Side-chain swaps in a nanobody against an Asp23/Gls24 family protein

The starting design is a 116-residue nanobody, modelled lying across the helices and a neighbouring loop of its target, an Asp23/Gls24 family envelope stress response protein from Nocardiopsis (possibly one domain of it). Every structure here is a prediction, and every verdict on binding is inferred from those structures without measurement.

Target: MTGLGHAVARDPGGRTDIPPRVVERVAVQALREVPEAGPARSRVVRAWMSGDNVRLRLRITVRYRRSVTGVADRVRSHVRERVEWATGGRVHHVDIEIAELVR

Starting design: EVQLVESGGGQVETGGSLRLSCQASGSVSSIAFVAWFRQRPGKEREFVATIDSGDGEITYGSSVKGRFTISRDNAKSTVYLQMNSLKPEDTAVYYCYAFAKYSQSWGQGTQVTVSS

The predicted pose of the binder on its target:
């Protein structure tokens, strides 16, 4: 019950006053890390913040001949992880919109 | 992997100035952006400022906008935080943060103390 070594004070988990734009930049970088996915041509990411809770909407591309559902699931999982790392908060929703399939 | 080292902290009077430095080493080309956070006693880390490694876009936290300036020197792999018009509320440990390809890194922190 007491995991109070030293690390908690140095990285308390939550981070305040993070602008949505910074969260959006994290999300875009995370999207670029997912194989066979990419950013849409416009309106790639929008973030909404409520306390330490984050909601995201991403507009992505998926490579031709790949499972759209599978790529979207990988995008959702990876972006959630990276945003939670960066913000110390929790991502409640990642809404994925498929803008187009690309070769 | 990216390693970060902060420097430039110290004690200064209200109204004074300090300049913090954050030198990056390792896989510096993988850095997407660098940010400064600070942690006041008993509080969570709060965002201070960030600069994008690609397009150089800068964002400030509301409590420091107009007083602090973030900048970079790519030749030295260093990001700076110029802190002017310092207030006692700015007393904190300041941490450099790098968000990089597949990773993130924190510096060890540098103490800034602003006396009345």
């Amino acid at each position: 019950m007491t995991g109070l070594g030293h690390a908690v004070a140095r990285d308390p988990g939550g981070r305040t006053d993070i602008p949505p734009r910074v969260v959006e930049r994290v999300a875009v970088q995370a999207l670029r890390e997912v194989p066979e996915a990419g950013p849409a041509r416009s309106r790639v990411v929008r973030a909404w913040m409520s306390g330490d809770n984050v909601r995201l909407r991403l507009r992505i591309t998926v490579r031709y001949r790949r499972s759209v559902t599978g790529v979207a699931d990988r995008v959702r999982s990876h972006v959630r992880e990276r945003v939670e790392w960066a913000t110390g908060g929790r991502v409640h929703h990642v809404d994925i919109e498929i803008a187009e399939l690309v070769r | 992997e990216v390693q970060l080292v902060e420097s430039g902290g110290g004690q200064v009077e209200t109204g004074g100035s300090l300049r913090l430095s954050c030198q990056a080493s390792g896989s510096v080309s993988s850095i997407a952006f660098v940010a400064w956070f600070r942690q006041r006693p008993g509080k969570e880390r709060e965002f201070v400022a960030t600069i994008d490694s690609g397009d150089g876009e800068i964002t400030y936290g509301s409590s420091v906008k107009g007083r602090f300036t973030i900048s970079r020197d790519n030749a030295k792999s260093t990001v700076y935080l110029q802190m002017n018009s310092l207030k006692p509320e700015d007393t904190a440990v300041y941490y450099c943060y790098a968000f990089a390809k597949y990773s993130q890194s924190w510096g060890q922190g540098t103490q800034v103390t602003v006396s009345s």

Numbering is sequential along each chain rather than by an antibody scheme, and swaps are always in the binder.

In CDR1, Ala32 rests against target Gln29, and Phe33 covers target Val22 and Val26. In CDR2, Asp52, Asp55 and Glu57 form salt bridges with target Arg25. In CDR3, Phe99 lies against target Val26, Gln29, Arg82 and Ala86, while Gln104 meets target Trp85. Framework residues, including Phe37, Arg45 and Phe47, follow the target loop from Pro12 to Pro19.

Q: How does p.Phe99Ser + p.Lys101Arg compare with the starting design?

A: It is predicted to bind far worse. Phe99 spans the target's helical surface from Val26 to Ala86, whereas Lys101 only grazes the target. The variant has no reliable placement, plausibly because small, polar serine cannot fill the ring's space.

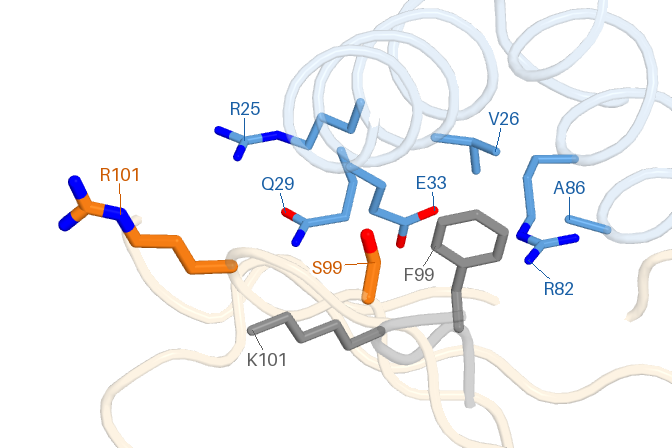
p.Phe99Ser + p.Lys101Arg near target Val26, Gln29, Glu33 and Arg82, with old side chains gray, new ones orange and target residues blue. Each close-up shows one of several predicted models, with close polar atoms joined by dashes; the description keeps to bonds found in a majority of the models.

Q: What happens with p.Tyr97Phe + p.Gln104Leu?

A: Predicted affinity decreases sharply. Tyr97 touches target Ala86, and Gln104 lies against target Trp85 and hydrogen-bonds to its backbone. No dependable pose emerges after the swaps. Leucine cannot make that bond, which may matter, although position 97 also loses a hydroxyl.

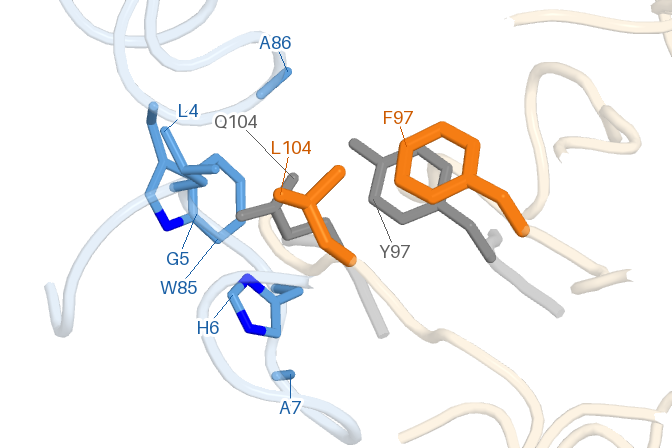
p.Tyr97Phe + p.Gln104Leu near target Leu4, Trp85 and Ala86.

Q: How does p.Val34Met + p.Lys101Arg fare?

A: It is inferior by the score. Neither residue at position 34 keeps a steady contact, and arginine, like lysine, only brushes target Gln29, Glu33 and Arg82. Elsewhere, binder Phe37, Glu44 and Arg45 lose contacts with the target loop, for no evident local reason.

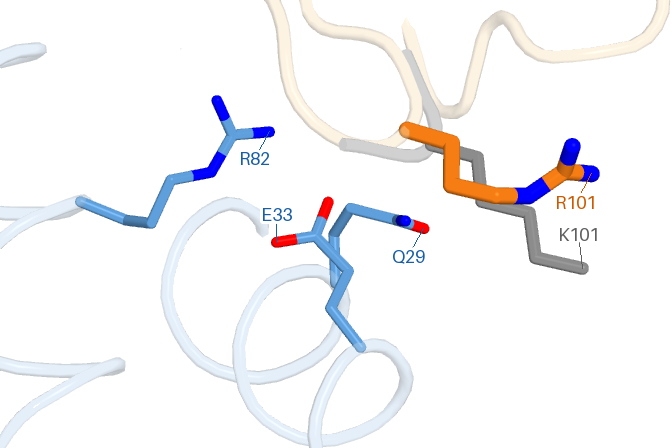
p.Lys101Arg near target Gln29, Glu33 and Arg82.

Q: What does p.Gly54Phe + p.Ala100Thr do?

A: Predicted affinity increases, making this the best design so far, and both swaps are carried forward. Gly54 has no steady contact, but Phe54 lies against target Arg32, and aromatic rings generally pair well with arginine. Thr100 keeps alanine's backbone hydrogen bond to target Arg82.

The pose shifts: binder Asp52 and Asp55 gain salt bridges to target Arg32, and the framework trades some loop contacts for one with target Pro19. Engaging Arg32 is a plausible source of the gain, though neither swap is tested alone.

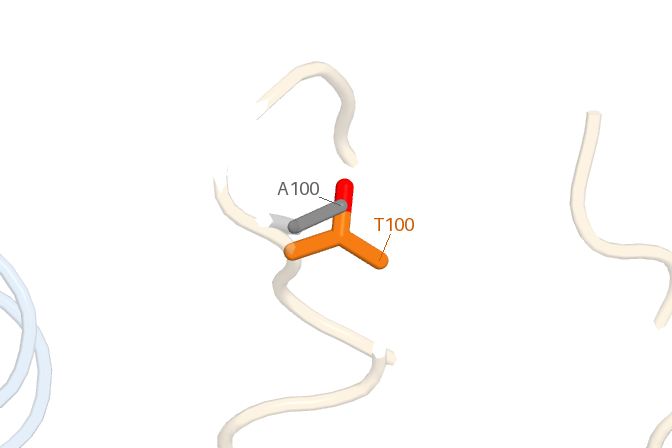
p.Ala100Thr, with no target residue close enough to be drawn.

Q: Building on that design, what comes of p.Phe54Met + p.Lys101Asp?

A: The variant is predicted to bind far worse. Met54 loses the ring's contact with target Arg32. The binder adopts a different pose, with position 101 exchanging a backbone hydrogen bond to target Arg82 for a salt bridge to target Arg25. A new salt bridge need not mean a better interface overall.

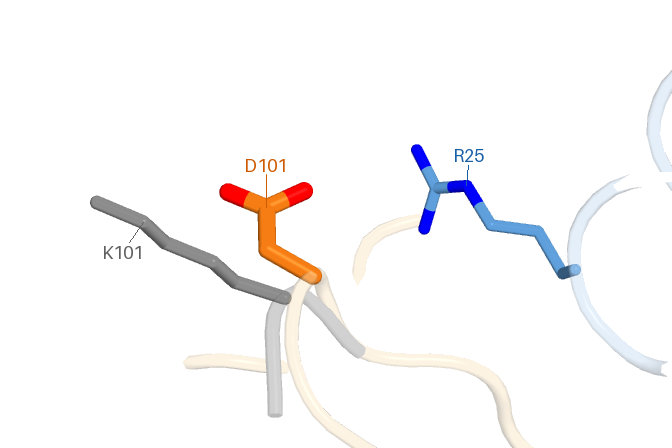
p.Lys101Asp near target Arg25, with the old binder overlaid on the new pose.

Q: What about p.Tyr97Glu + p.Gln104His?

A: This pair is far inferior by the score. Tyr97 has no steady contact at this stage, while Gln104 nestles against target Leu4, Trp85 and Ala86. The variant cannot be placed reliably. Histidine may fit less well than flexible glutamine, or a charge at 97 may unsettle the binder itself.

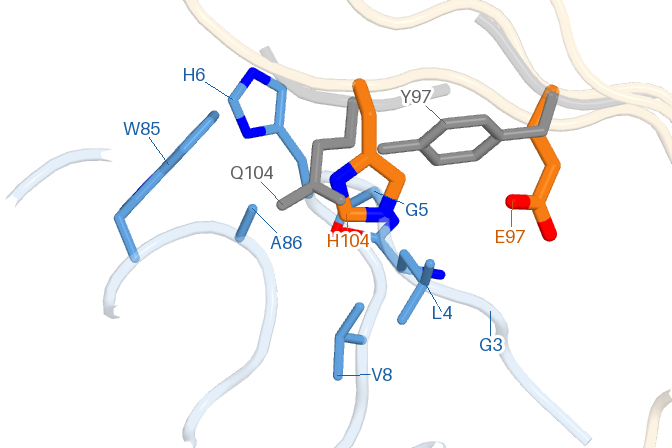
p.Tyr97Glu + p.Gln104His near target Leu4, Trp85 and Ala86, overlaid on the earlier pose.

Q: Where does p.Phe54Glu + p.Thr100Ile lead?

A: It leads to a large decrease in predicted affinity. Glutamate might seem a natural partner for target Arg32, yet it makes no steady contact where Phe54 did. In a different pose, Ile100 merely skims target Gln29, without Thr100's backbone bond to target Arg82. Opposite charge alone does not appear to replace the ring.

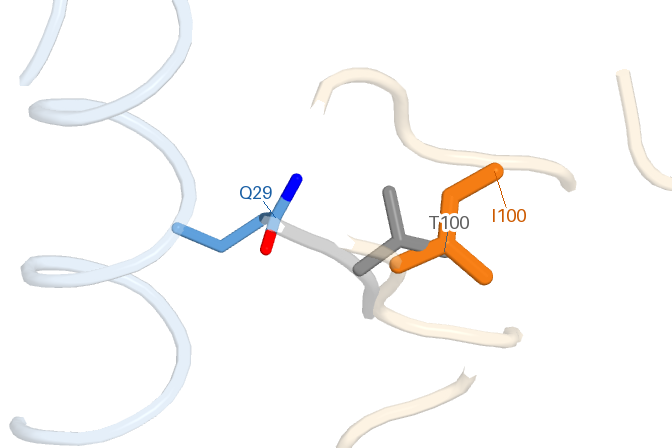
p.Thr100Ile near target Gln29, with the old binder overlaid on the new pose.

Q: What is the effect of p.Phe99Leu + p.Lys101Arg?

A: Binding is predicted to be much worse. Phe99 now reaches target Trp85 as well as Val26, Gln29, Arg82 and Ala86, and the backbone of Lys101 bonds to target Arg82. The variant finds no convincing pose. Leucine is hydrophobic but lacks the broad, flat face that may be needed here.

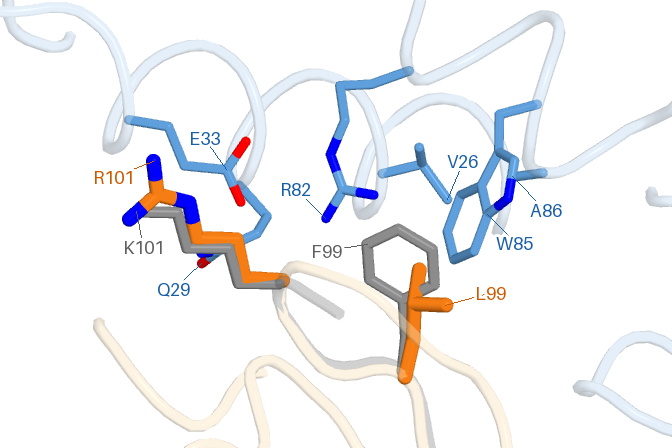
p.Phe99Leu + p.Lys101Arg near target Val26, Arg82 and Trp85, overlaid on the earlier pose.

Q: How does p.Thr50Ile + p.Tyr97Ser turn out?

A: By the score it is far inferior. Thr50 hardly meets target Arg25 and Tyr97 has no steady contact, so the contacts do not explain why the pose becomes unreliable. Losing the ring at 97 could disturb the binder's own packing.

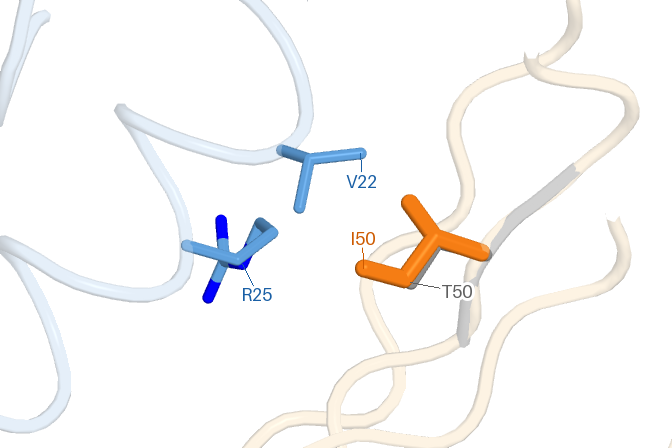
p.Thr50Ile near target Val22 and Arg25, overlaid on the earlier pose.

Q: What follows from p.Asp52Phe + p.Tyr102Gln?

A: Predicted affinity decreases steeply. Asp52 forms salt bridges with target Arg25 and Arg32; Phe52 gives these up to lie against target Val22, Arg25 and Val26. The pose shifts, and binder Phe33 loses contact with that valine at 22 and arginine at 25. Position 102 only grazes target Arg82 and Trp85 either way, so the lost charge pairing seems the likelier cause.

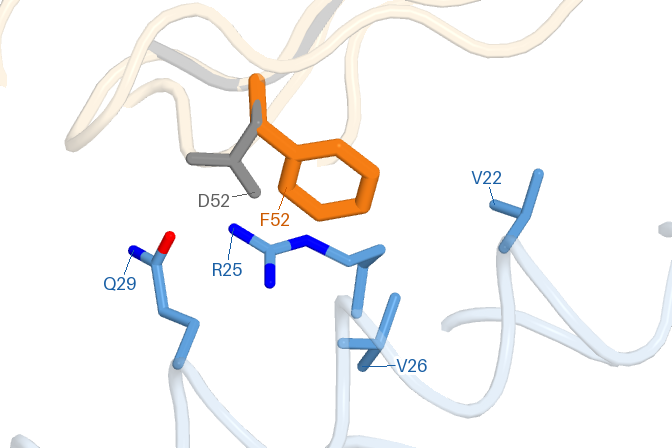
p.Asp52Phe near target Val22, Arg25 and Val26, with the old binder overlaid on the new pose.

Q: What does p.Ala32Met + p.Glu57Asp bring?

A: The design is predicted to bind much worse. Ala32 sits against target Gln29 and Glu57 against target Arg25, but the variant has no trustworthy pose. Methionine may crowd a spot suited to alanine, or aspartate may be too short.

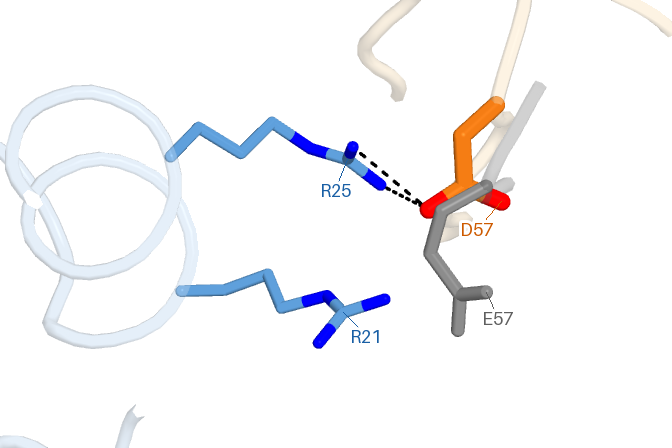
p.Glu57Asp near target Arg21 and Arg25.

Q: How does p.Asp52Phe + p.Lys101Arg perform?

A: It is far inferior by the score. Phe52 meets target Val22 and Arg25 in place of aspartate's salt bridges, while Arg101 keeps the backbone bond to target Arg82. As the pose shifts, binder Glu57 gains salt bridges to target Arg21 and Arg25, but binder Phe54 leaves target Arg32. Both variants with Phe52 thus suggest that the acid is worth more than extra hydrophobic surface.

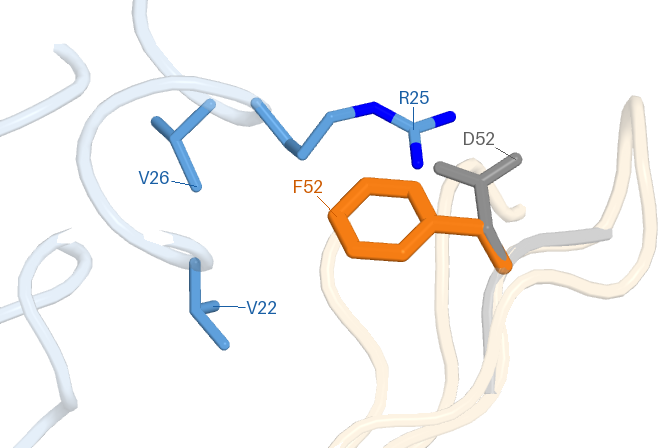
p.Asp52Phe near target Val22, Arg25 and Val26, with the old binder overlaid on the new pose.

Q: What results from p.Phe33Leu + p.Phe99Val?

A: A large decrease in predicted affinity results. Phe33 covers target Val22, Arg25 and Val26, and Phe99 continues from target Val26 to Ala86. With both rings replaced, no pose is dependable, probably because the smaller side chains leave this surface poorly covered.

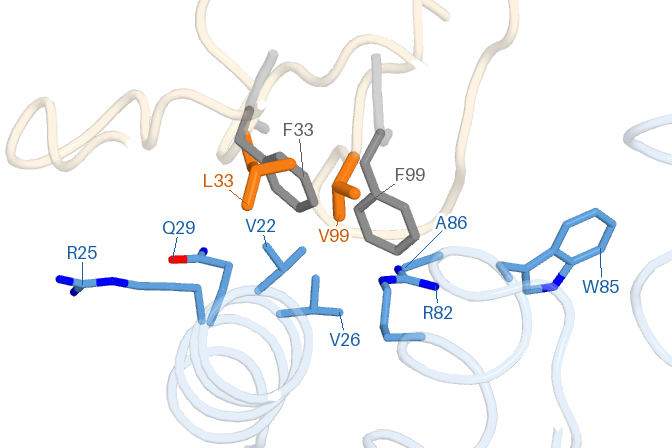
p.Phe33Leu + p.Phe99Val near target Val22, Val26 and Trp85.

Q: And p.Phe99Ile + p.Tyr102Trp?

A: This variant is predicted to bind far worse. Phe99 is central to the interface, while Tyr102 only skirts target Arg82 and Trp85. The variant lacks a reliable placement, suggesting that a larger ring at the edge cannot make up for branched isoleucine at the centre.

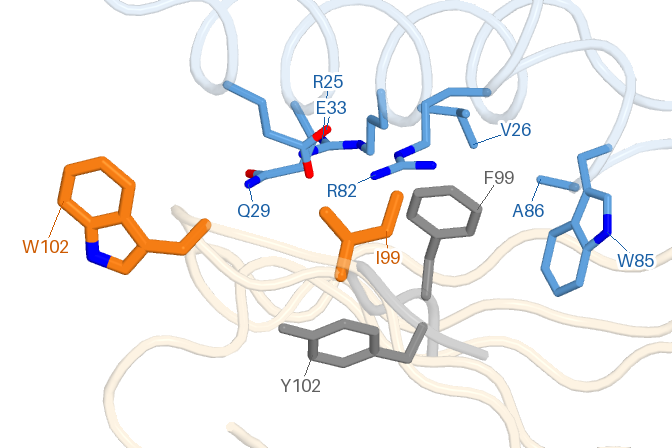
p.Phe99Ile + p.Tyr102Trp near target Val26, Arg82 and Trp85.

Q: How does p.Phe99Val + p.Lys101Arg compare?

A: It scores as far inferior. Neither Phe99's broad contact nor Lys101's bond to target Arg82 can be followed into a credible new pose. Arg101 still allows a pose when paired with Met34 or Phe52, so suspicion falls mainly on valine.

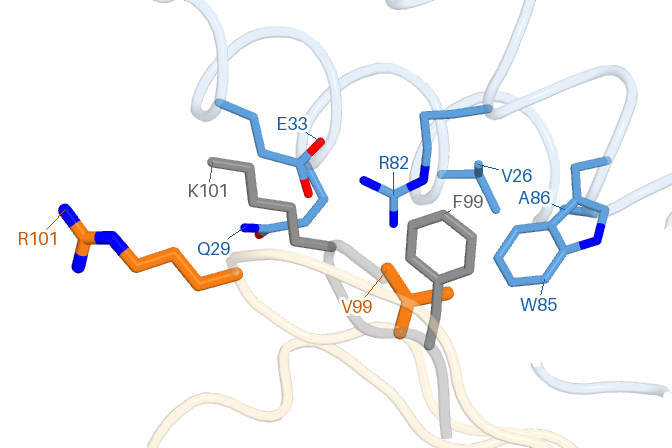
p.Phe99Val + p.Lys101Arg near target Val26, Gln29 and Arg82.

Q: What happens with p.Tyr97Phe + p.Phe99Tyr?

A: It is predicted to bind better and becomes the best design so far, so both swaps are kept. Position 97 has no steady contact before or after. Tyr99 retains the contacts with target Val26, Gln29, Trp85 and Ala86, but not Arg82. Binder Glu44 and Arg45 gain contacts with target Arg15, while Phe37 leaves target Pro19 and Thr100 loses its bond to target Arg82.

Keeping a ring at 99 probably preserves the fit, but the gain cannot be assigned to either swap. Phe97 is tolerated here, which hints that Leu104 was the trouble in their earlier pairing.

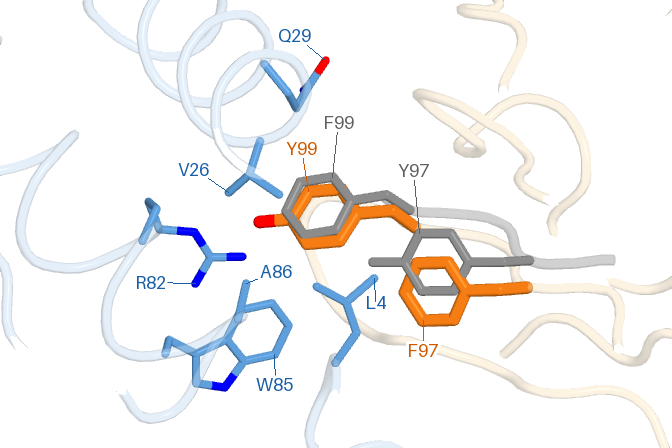
p.Tyr97Phe + p.Phe99Tyr near target Val26, Gln29, Trp85 and Ala86.

Q: From that design, what does p.Phe54Asp + p.Ser105Trp do?

A: Predicted affinity decreases greatly. Phe54 rests on target Arg32 and Ser105 has no steady contact; the variant has no reliable pose. This fits a preference for a ring at 54, although bulky Trp105 could also interfere.

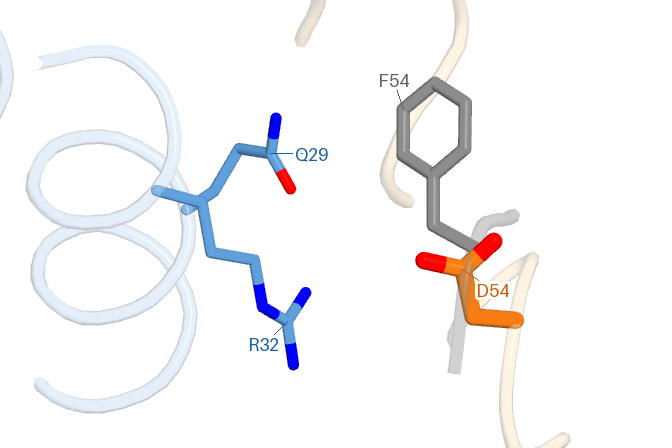
p.Phe54Asp near target Gln29 and Arg32.

Q: What comes of p.Asp52Glu + p.Phe97Gly?

A: The pair is far inferior by the score. Asp52 bridges target Arg25 and Arg32, and Phe97 has no steady contact, yet the variant cannot be placed with confidence. Glutamate keeps the charge but may overreach, and glycine may remove internal support for CDR3.

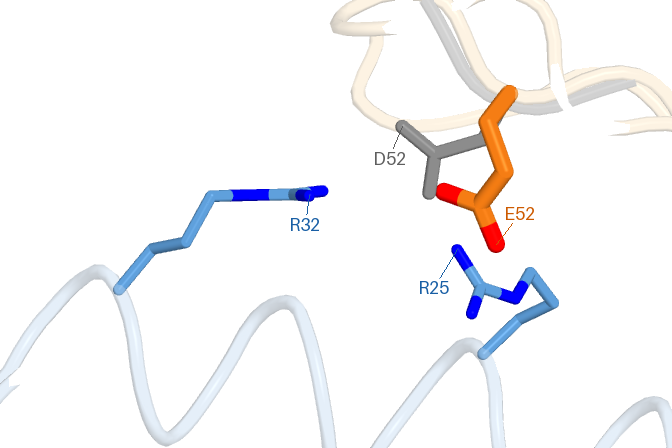
p.Asp52Glu near target Arg25 and Arg32, overlaid on the earlier pose.

Q: How does p.Phe33Asp + p.Gln104Arg fare?

A: It is predicted to bind much worse. Phe33 covers target Val22, Arg25 and Val26, and Gln104 lies against target Trp85 and Ala86. No dependable pose remains, perhaps because both swaps put charges against partly nonpolar surfaces.

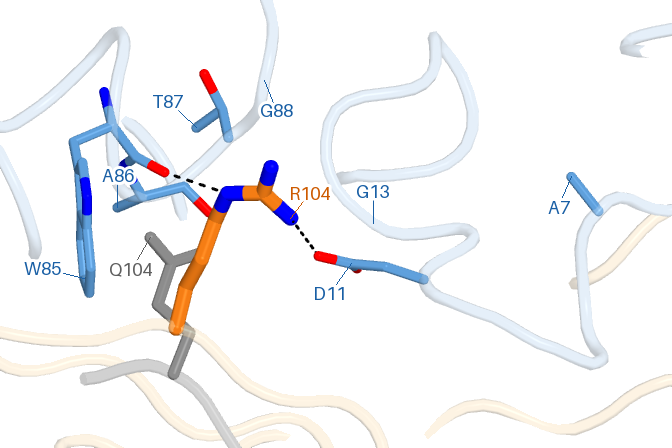
p.Phe33Asp + p.Gln104Arg, showing position 104 near target Asp11, Trp85 and Ala86.

The best design overall carries p.Gly54Phe + p.Tyr97Phe + p.Phe99Tyr + p.Ala100Thr. It is predicted to bind far better than the starting design, with a confidently modelled interface.

Final design: EVQLVESGGGQVETGGSLRLSCQASGSVSSIAFVAWFRQRPGKEREFVATIDSFDGEITYGSSVKGRFTISRDNAKSTVYLQMNSLKPEDTAVYYCFAYTKYSQSWGQGTQVTVSS

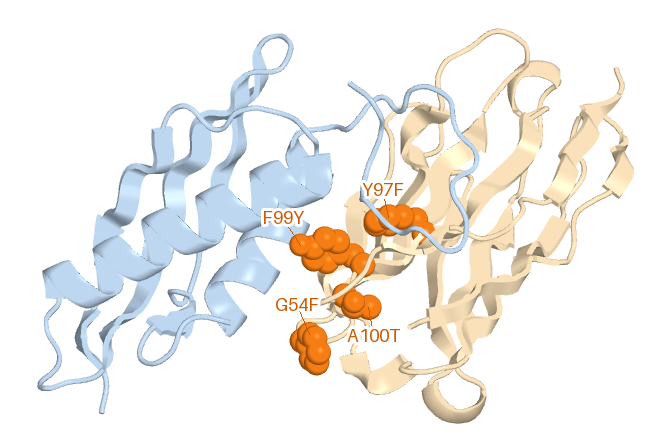
The whole final complex, with the target pale blue, the binder pale orange and side chains that differ from the start as orange spheres.

The predictions favor aromatic coverage of the target's helices: binder Phe33 over target Val22, Arg25 and Val26, and a ring at binder position 99, tyrosine in the best design, over target Val26, Gln29, Trp85 and Ala86. For target Arg25 and Arg32, they favor acidic binder residues, especially Asp52, with Phe54 against Arg32. They also favor keeping small Ala32, neutral Gln104 and a ring at 97 in the binder, even though that ring makes no steady target contact. The binder framework completes the interface, with Arg45 hydrogen-bonding along the target loop and Phe47 against target Pro19 and Val22.

The predictions disfavor small or aliphatic side chains at binder position 99, non-aromatic replacements at 33, 54 or 97, and exchanging the acid at 52 for a ring. No variant that changes Lys101 or Gln104 is predicted to improve binding. Because all swaps come in pairs, these preferences remain inferences.